User: The target is a protease inhibitor from Brassicaceae, or possibly one domain of it: MSSECAGKNSWPELLGTNGDYAASVIERENSRVDAMVILDGTPVTGDFRCDRVRVRVNRNRIVVQVPTTG

My starting nanobody, numbered sequentially along the chain, is: QVQLVESGGGLVQAGGSLRLSCAASGFTIKYAVSHWYRQAPGKEREWVAAITFDGDRTHYADSVKGRFTISRDNAKNTVYLQMNSLKPEDTAVYYCNVVRPLSDGRARHYWGQGTQVTVSS

Structure prediction before any mutation:
Amino acid sequence: MSSECAGKNSWPELLGTNGDYAASVIERENSRVDAMVILDGTPVTGDFRCDRVRVRVNRNRIVVQVPTTG
Amino acid sequence: QVQLVESGGGLVQAGGSLRLSCAASGFTIKYAVSHWYRQAPGKEREWVAAITFDGDRTHYADSVKGRFTISRDNAKNTVYLQMNSLKPEDTAVYYCNVVRPLSDGRARHYWGQGTQVTVSS
């Protein structure tokens, strides 16, 4: 599924970083998005949003999924 | 004391294959996320692939998905990139990058010196 969102929409470089740090970087690099740290495996809605990035972390709050708008 | 050394680059014909290695010393990669990046002359560094320590999940850039495979051998403390069906646009210096989270919420990044991959048509 392709994204037509304005600005940067994917942050693979943040894999392995702290989730809270990653969320702050994301919001700094694209001021149009809210970045939300969630535990990996948390069920999420099936809708798509250009103003949302879910930062999936393991129990140690380390990013384990590429943060992407959606 | 920490060192990452890439190897396995070279000249290859389009459609060919190469396997890159990134040998780590001075720390264990078992609890770190490992990445491959590449940079062609005059272009910005581009993320290529990653392998996580939590479940050994792999991630790929769309431009390489289906052709490249990242893997890890913890006993050899080495990360690999198997590159198949190579295209001239894959020509670049390939860099290994290992990210370790620190207890203070930061991460430490380790980079290798890179290995040249050249794909001729």

Model: All structures and outcomes here are a structural model's predictions, plausible but unchecked by experiment.

User: If F to Y at position 53, D to S at 54, V to E at 99 and A to L at 107 go into the binder, is the complex more or less stable?

Model: Less stable, the model predicts. In the starting design, F53 and D54 of CDR2 meet the target's I62 and N58, the latter through a hydrogen bond. V99 and A107 of CDR3 rest against its G16 and T17. The candidate has no reliable placement, so its contacts are unknown, though serine may be too short to reach N58. The starting design remains the template.

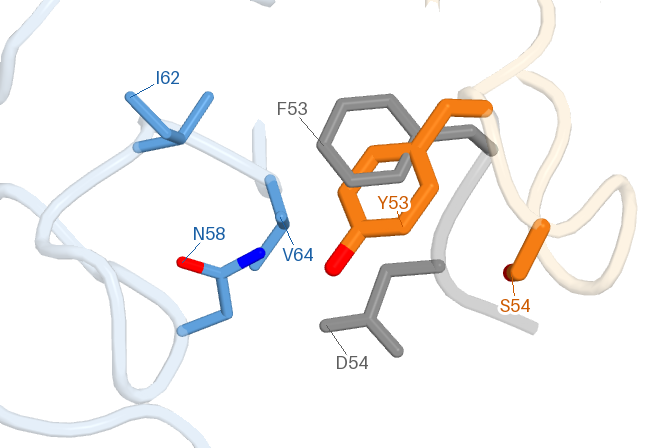
F to Y at 53 and D to S at 54, overlaid on the template's pose near target N58, I62 and V64, with old side chains gray, new ones orange and target residues blue. Each close-up shows one of several predicted models, with close polar atoms joined by dashes; only those that persist from model to model count as bonds in the text.

User: With F to W at position 53 and G to I at 105, does binding suffer?

Model: Yes, predicted binding suffers, and neither edit is kept. F53 lies against the target's I62, while G105 in CDR3 only grazes its N18 and Y21. Both replacements add bulk, and isoleucine restricts a backbone that glycine leaves flexible. Either could matter, but the model finds no convincing arrangement to examine.

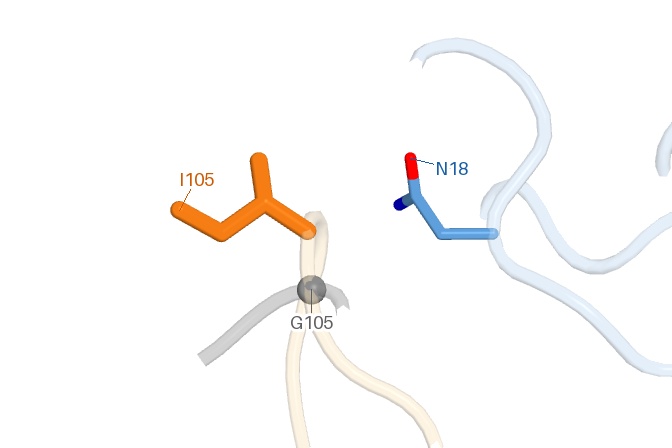
G to I at 105, beside target N18.

User: Should I prioritize F to M at position 53, R to F at 57, V to I at 99 and P to S at 101?

Model: No, expected binding falls. The template's R57, in CDR2, forms a salt bridge with the target's D40 and leans on its V64. Phenylalanine cannot supply that charge. The other edits alter the binder's contacts with I62, made by F53 and P101, and with G16, made by V99. With the candidate's position uncertain, the salt bridge is only one suspect.

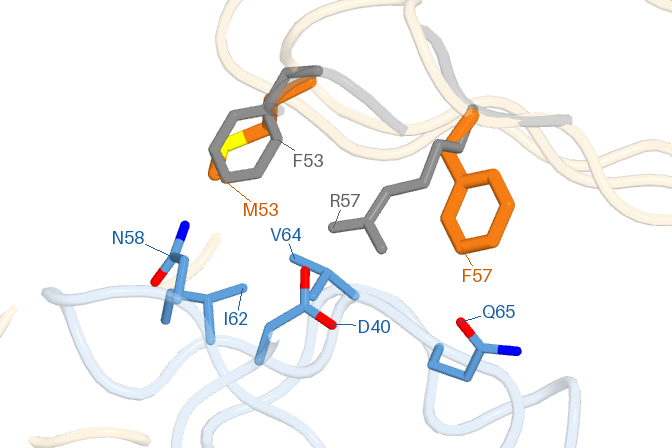
R to F at 57 and F to M at 53, overlaid on the template's pose near target D40, I62 and V64.

User: Are D to E at position 54 and L to Y at 102 deleterious to binding?

Model: Yes, the pair is predicted to be deleterious, so the template stands. Glutamate keeps D54's charge but is longer, which might misalign the hydrogen bond to the target's N58. L102 in CDR3 has no consistent target contact. No dependable complex emerges to separate the two effects.

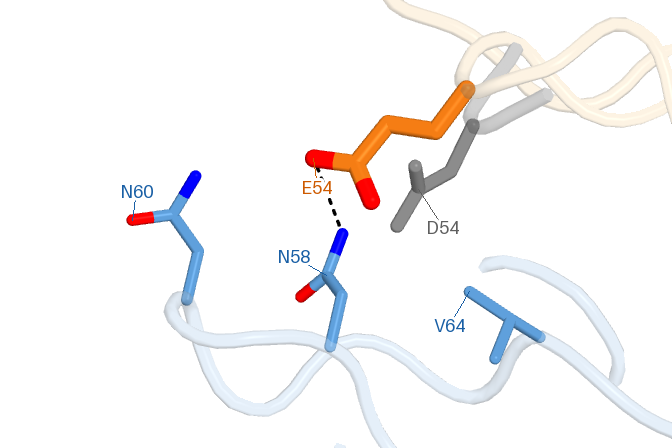
D to E at 54, near target N58, N60 and V64.

User: Do P to I at position 101 and G to H at 105 make the complex more or less stable?

Model: Less stable in the model, which cannot settle on a binding mode. P101 touches the target's I62, and G105 skims its N18 and Y21. Proline and glycine both have unusual backbone preferences, so replacing them may reshape CDR3 even though isoleucine is hydrophobic. Both edits are dropped.

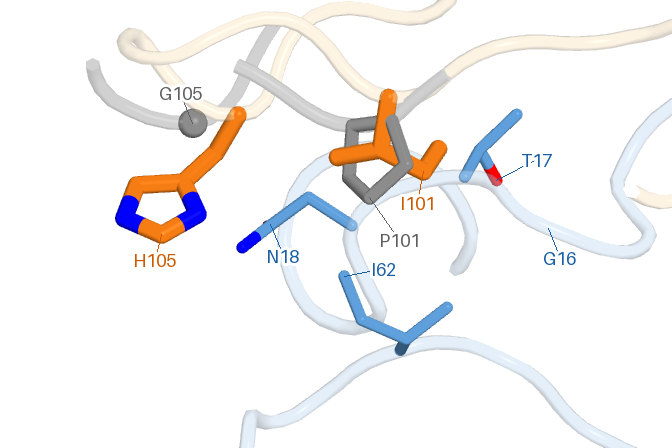
P to I at 101 and G to H at 105, near target T17, N18 and I62.

User: If I make V to A at position 33 and T to L at 52, does binding suffer?

Model: No, predicted binding improves, and this candidate becomes the template. In CDR2, T52 meets only the target's V64, whereas L52 spans both L15 and V64. In CDR1, A33 retreats from the target's L15 and G16, which V33 presses against, and the binder's V99 loosens from G16. Leucine plausibly suits this hydrophobic patch, with alanine perhaps making room, but the edits are not tested separately.

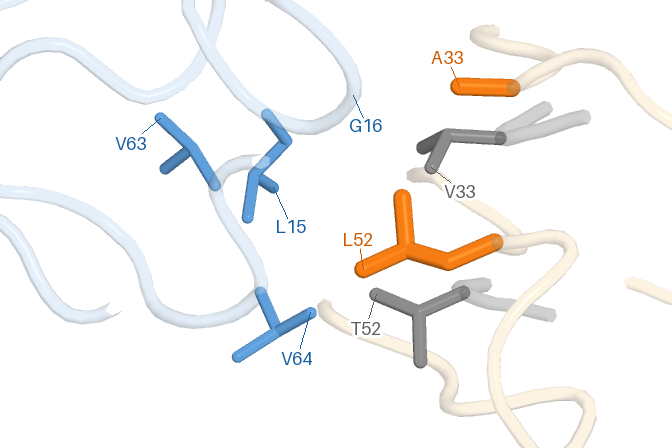
T to L at 52 and V to A at 33, near target L15, G16 and V64.

User: Should I prioritize H to L at position 35, A to Y at 50, P to N at 101 and G to N at 105?

Model: No, expected binding falls sharply. H35 in CDR1 sits against the target's E13 and L15 and hydrogen-bonds to the L15 backbone, which a leucine side chain cannot do. A50 in CDR2 just brushes L15, so tyrosine might crowd it. CDR3 also gives up its proline at I62 and its glycine. The model cannot place this candidate reliably, leaving the cause open.

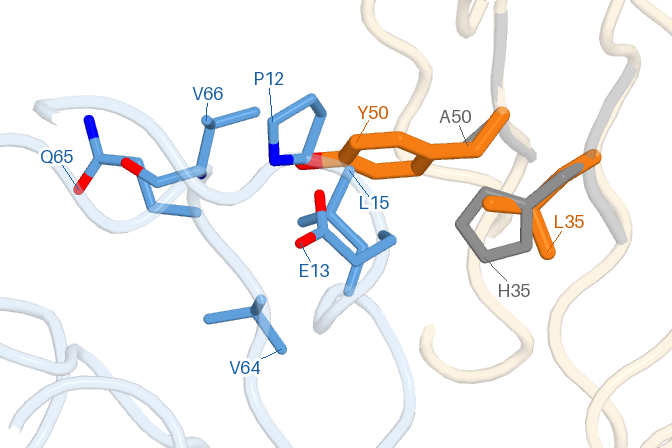
H to L at 35 and A to Y at 50, overlaid on the template's pose near target P12, E13 and L15.

User: Is it deleterious to combine A to F at position 50, R to W at 57, P to Y at 101 and G to Y at 105?

Model: Yes, severely so in the prediction. Aromatic rings replace the small residues facing the target's L15, I62 and N18, and tryptophan removes the charge that pairs with its D40. Crowding and a lost salt bridge are reasonable guesses, though no trustworthy structure supports either. The template is unchanged.

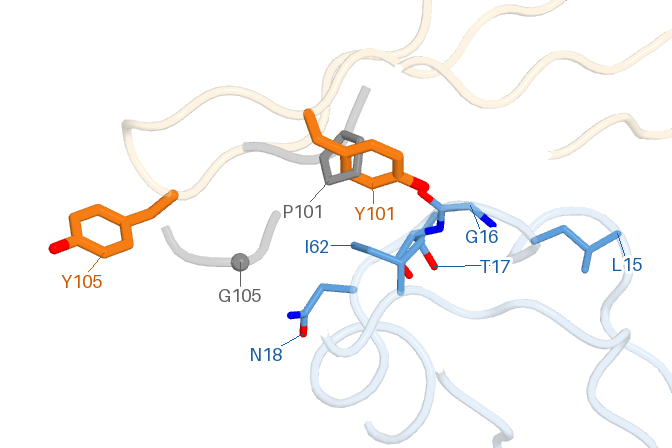
P to Y at 101 and G to Y at 105, overlaid on the template's pose near target T17, N18 and I62.

User: With D to S at position 54, V to Y at 99, P to R at 101 and G to L at 105, is the complex more or less stable?

Model: Much less stable, by prediction, with no clear docking arrangement. The template's D54 hydrogen-bonds to the target's N58 and also lies against V64, and serine shortens that reach. V99 and G105 make only glancing contacts, but that need not mean there is room for larger residues. Arginine also brings a charge toward the target's hydrophobic I62. None of these edits carries forward.

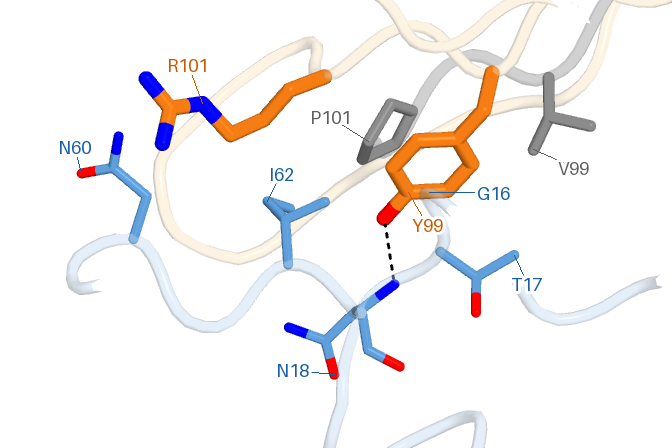
V to Y at 99 and P to R at 101, near target G16, T17 and I62.

User: Does binding suffer with D to W at position 54 and H to L at 59?

Model: Yes, modelled binding suffers badly. H59 in CDR2 nestles against the target's L15 and V66 and hydrogen-bonds to its V64 backbone. Leucine offers hydrophobic surface but no such bond, and tryptophan is a poor mimic of D54 beside the target's N58. Losing these polar contacts may explain why the model finds no secure fit.

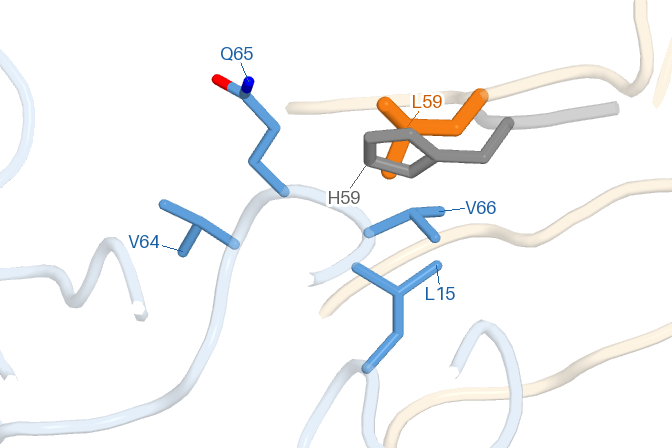
H to L at 59, near target L15, V64, Q65 and V66.

User: Should I prioritize H to L at position 35 with R to Y at 57?

Model: No, expected binding drops steeply, and the candidate's placement is unresolved. The new side chains can reproduce neither H35's hydrogen bond to the target's L15 backbone nor R57's salt bridge with its D40. Such directional contacts probably help fix the binder's orientation, though their separate contributions are unknown.

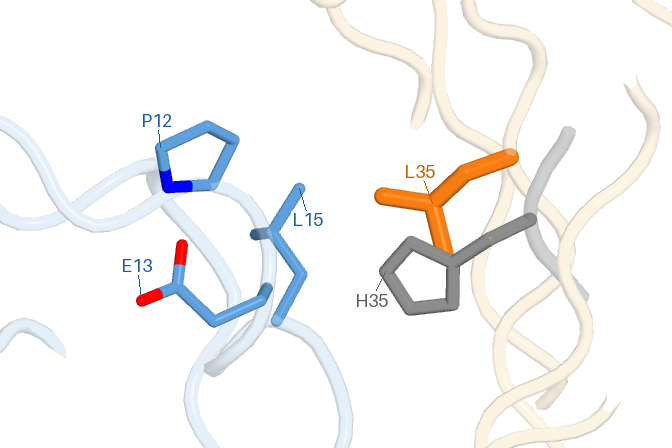
H to L at 35, near target P12, E13 and L15.

User: Are L to S at position 52 and V to I at 99 deleterious?

Model: Yes, strongly deleterious in the model, which gives no credible pose. Small, polar serine is unlikely to cover the target's L15 and V64 as L52 does. Isoleucine is a milder change, near the target's G16 and T17, but it cannot be cleared of blame. The template keeps L52 and V99.

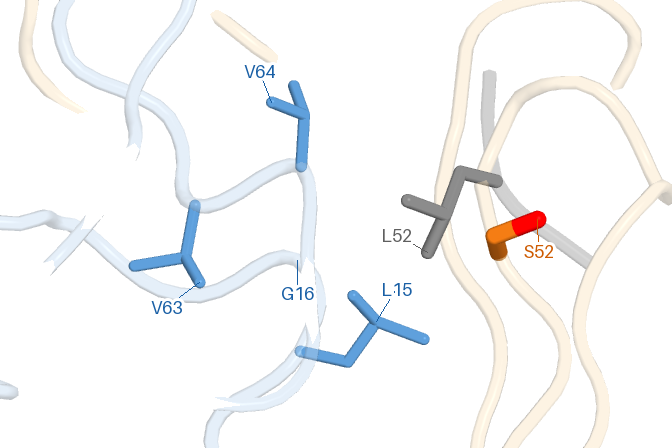
L to S at 52, near target L15 and V64.

User: If R to P at position 106 and A to P at 107 go in, is the complex more or less stable?

Model: Much more stable, the model predicts, and this becomes the template. R106 scarcely reaches the target's Y21, and A107 meets only its T17. Now both CDR3 prolines lie against Y21, P107 retains T17, and the binder's P101 gains contact with T17 too. Proline rings sit well against aromatic side chains and may stiffen the loop in a useful shape. The credit belongs to the pair.

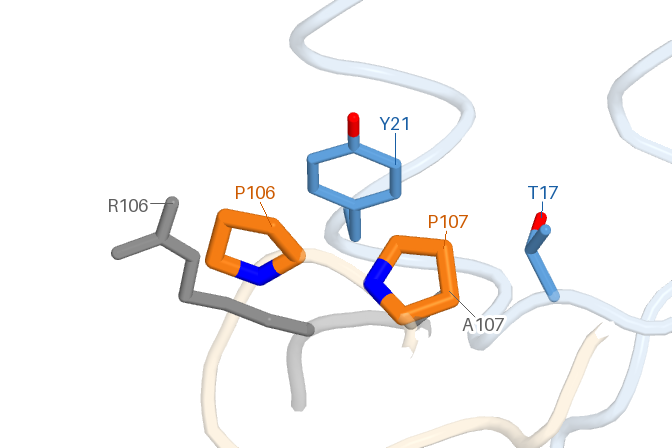
R to P at 106 and A to P at 107, beside target T17 and Y21.

User: With S to E at position 103 and R to Y at 108, does binding suffer?

Model: No, predicted binding holds about steady, so the template stays. In CDR3, S103 only brushes the target's N18, while E103 hydrogen-bonds to it through its own backbone, which needs no particular side chain. Position 108 makes no lasting target contact with either residue. An extra hydrogen bond evidently need not bring a net gain.

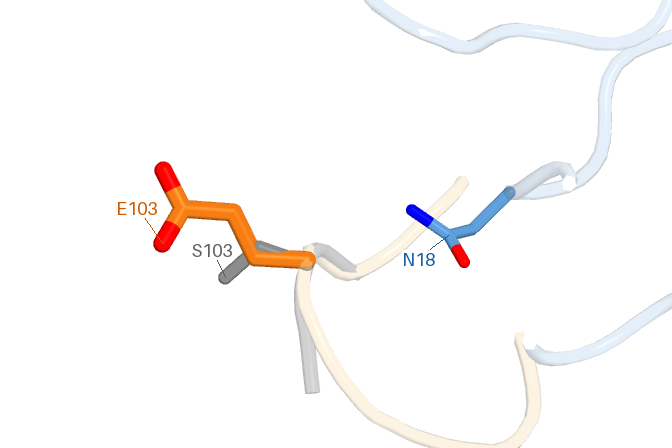
S to E at 103, beside target N18.

User: Should I prioritize T to S at position 28, K to E at 30, A to L at 32 and R to D at 100?

Model: Yes, expected binding rises, and this candidate is the new template. The contacts do not explain why. None of these CDR1 and CDR3 positions touches the target consistently, before or after, and the binder's D54 even loses its close packing with the target's N58. Altered loop shape or the more negative charge might contribute.

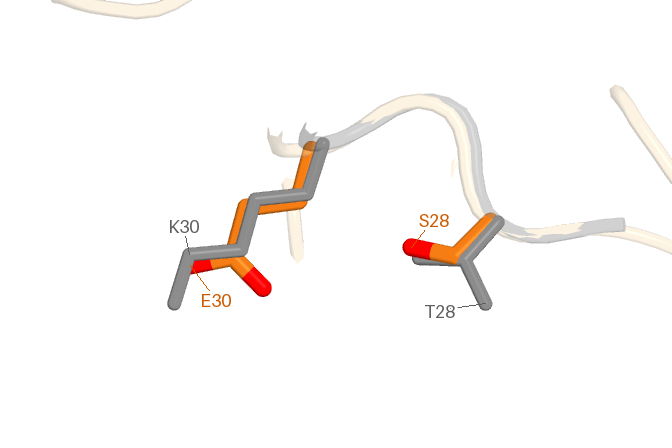
T to S at 28 and K to E at 30, with no target residue near enough to draw.

User: Are L to Y at position 52, R to S at 57, S to N at 103 and P to L at 107 deleterious together?

Model: Yes, the predicted harm is large, and the edits are discarded. Tyrosine may be too bulky between the target's L15 and V64, serine cannot form a salt bridge with its D40, and leucine removes a proline ring from its T17 and Y21. S103 has little contact to lose. Without a dependable structure, these explanations remain inferences.

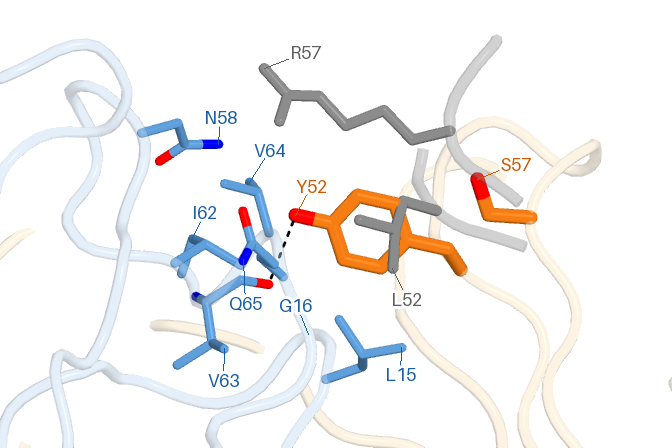
L to Y at 52 and R to S at 57, near target L15, V64 and Q65.

User: Do L to T at position 52 and P to R at 106 leave the complex more or less stable?

Model: Less stable, according to the prediction, so the template stays. Both edits restore starting residues. T52 keeps the target's V64 but loses L15, and R106 makes only slight contact with its Y21. The binder's H59 also loses its hydrogen bond to the V64 backbone. New contacts, from the binder's A33 to L15 and a hydrogen bond from R57 to Q65, apparently do not compensate.

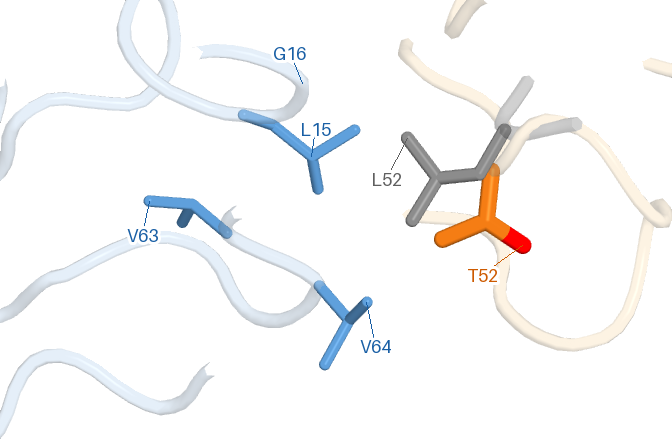
L to T at 52, near target L15 and V64.

User: Which design is best overall, and what does this target want from a binder?

Model: The best carries S28, E30, L32, A33, L52, D100, P106 and P107. Its interface is confidently modelled, and it is predicted to bind far better than the start: QVQLVESGGGLVQAGGSLRLSCAASGFSIEYLASHWYRQAPGKEREWVAAILFDGDRTHYADSVKGRFTISRDNAKNTVYLQMNSLKPEDTAVYYCNVVDPLSDGPPRHYWGQGTQVTVSS

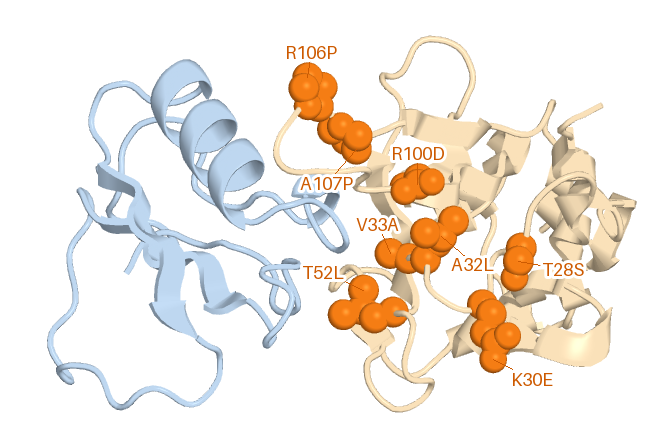
The whole final complex, with the target pale blue, the binder pale orange and side chains that differ from the start as orange spheres.

The predictions favor hydrophobic cover for the target's L15 and V64, from a medium-sized side chain like L52, alongside a small A33. They favor compact rings in CDR3, with P101 against the target's T17 and I62, P106 against its Y21, and P107 against T17 and Y21. The binder's framework W47 supplies an aromatic surface for the target's P12.

Around these, the predictions favor polar anchors: H35 and H59 hydrogen-bonding to the target's backbone at L15 and V64, and a positive R57 pairing with its D40.

They disfavor candidates that remove those anchors, shrink or enlarge L52, add bulk at binder positions 50 or 105, or replace F53, D54, V99 or P101. Every edit comes in combination, so these are patterns across candidates, and no single residue's contribution is isolated.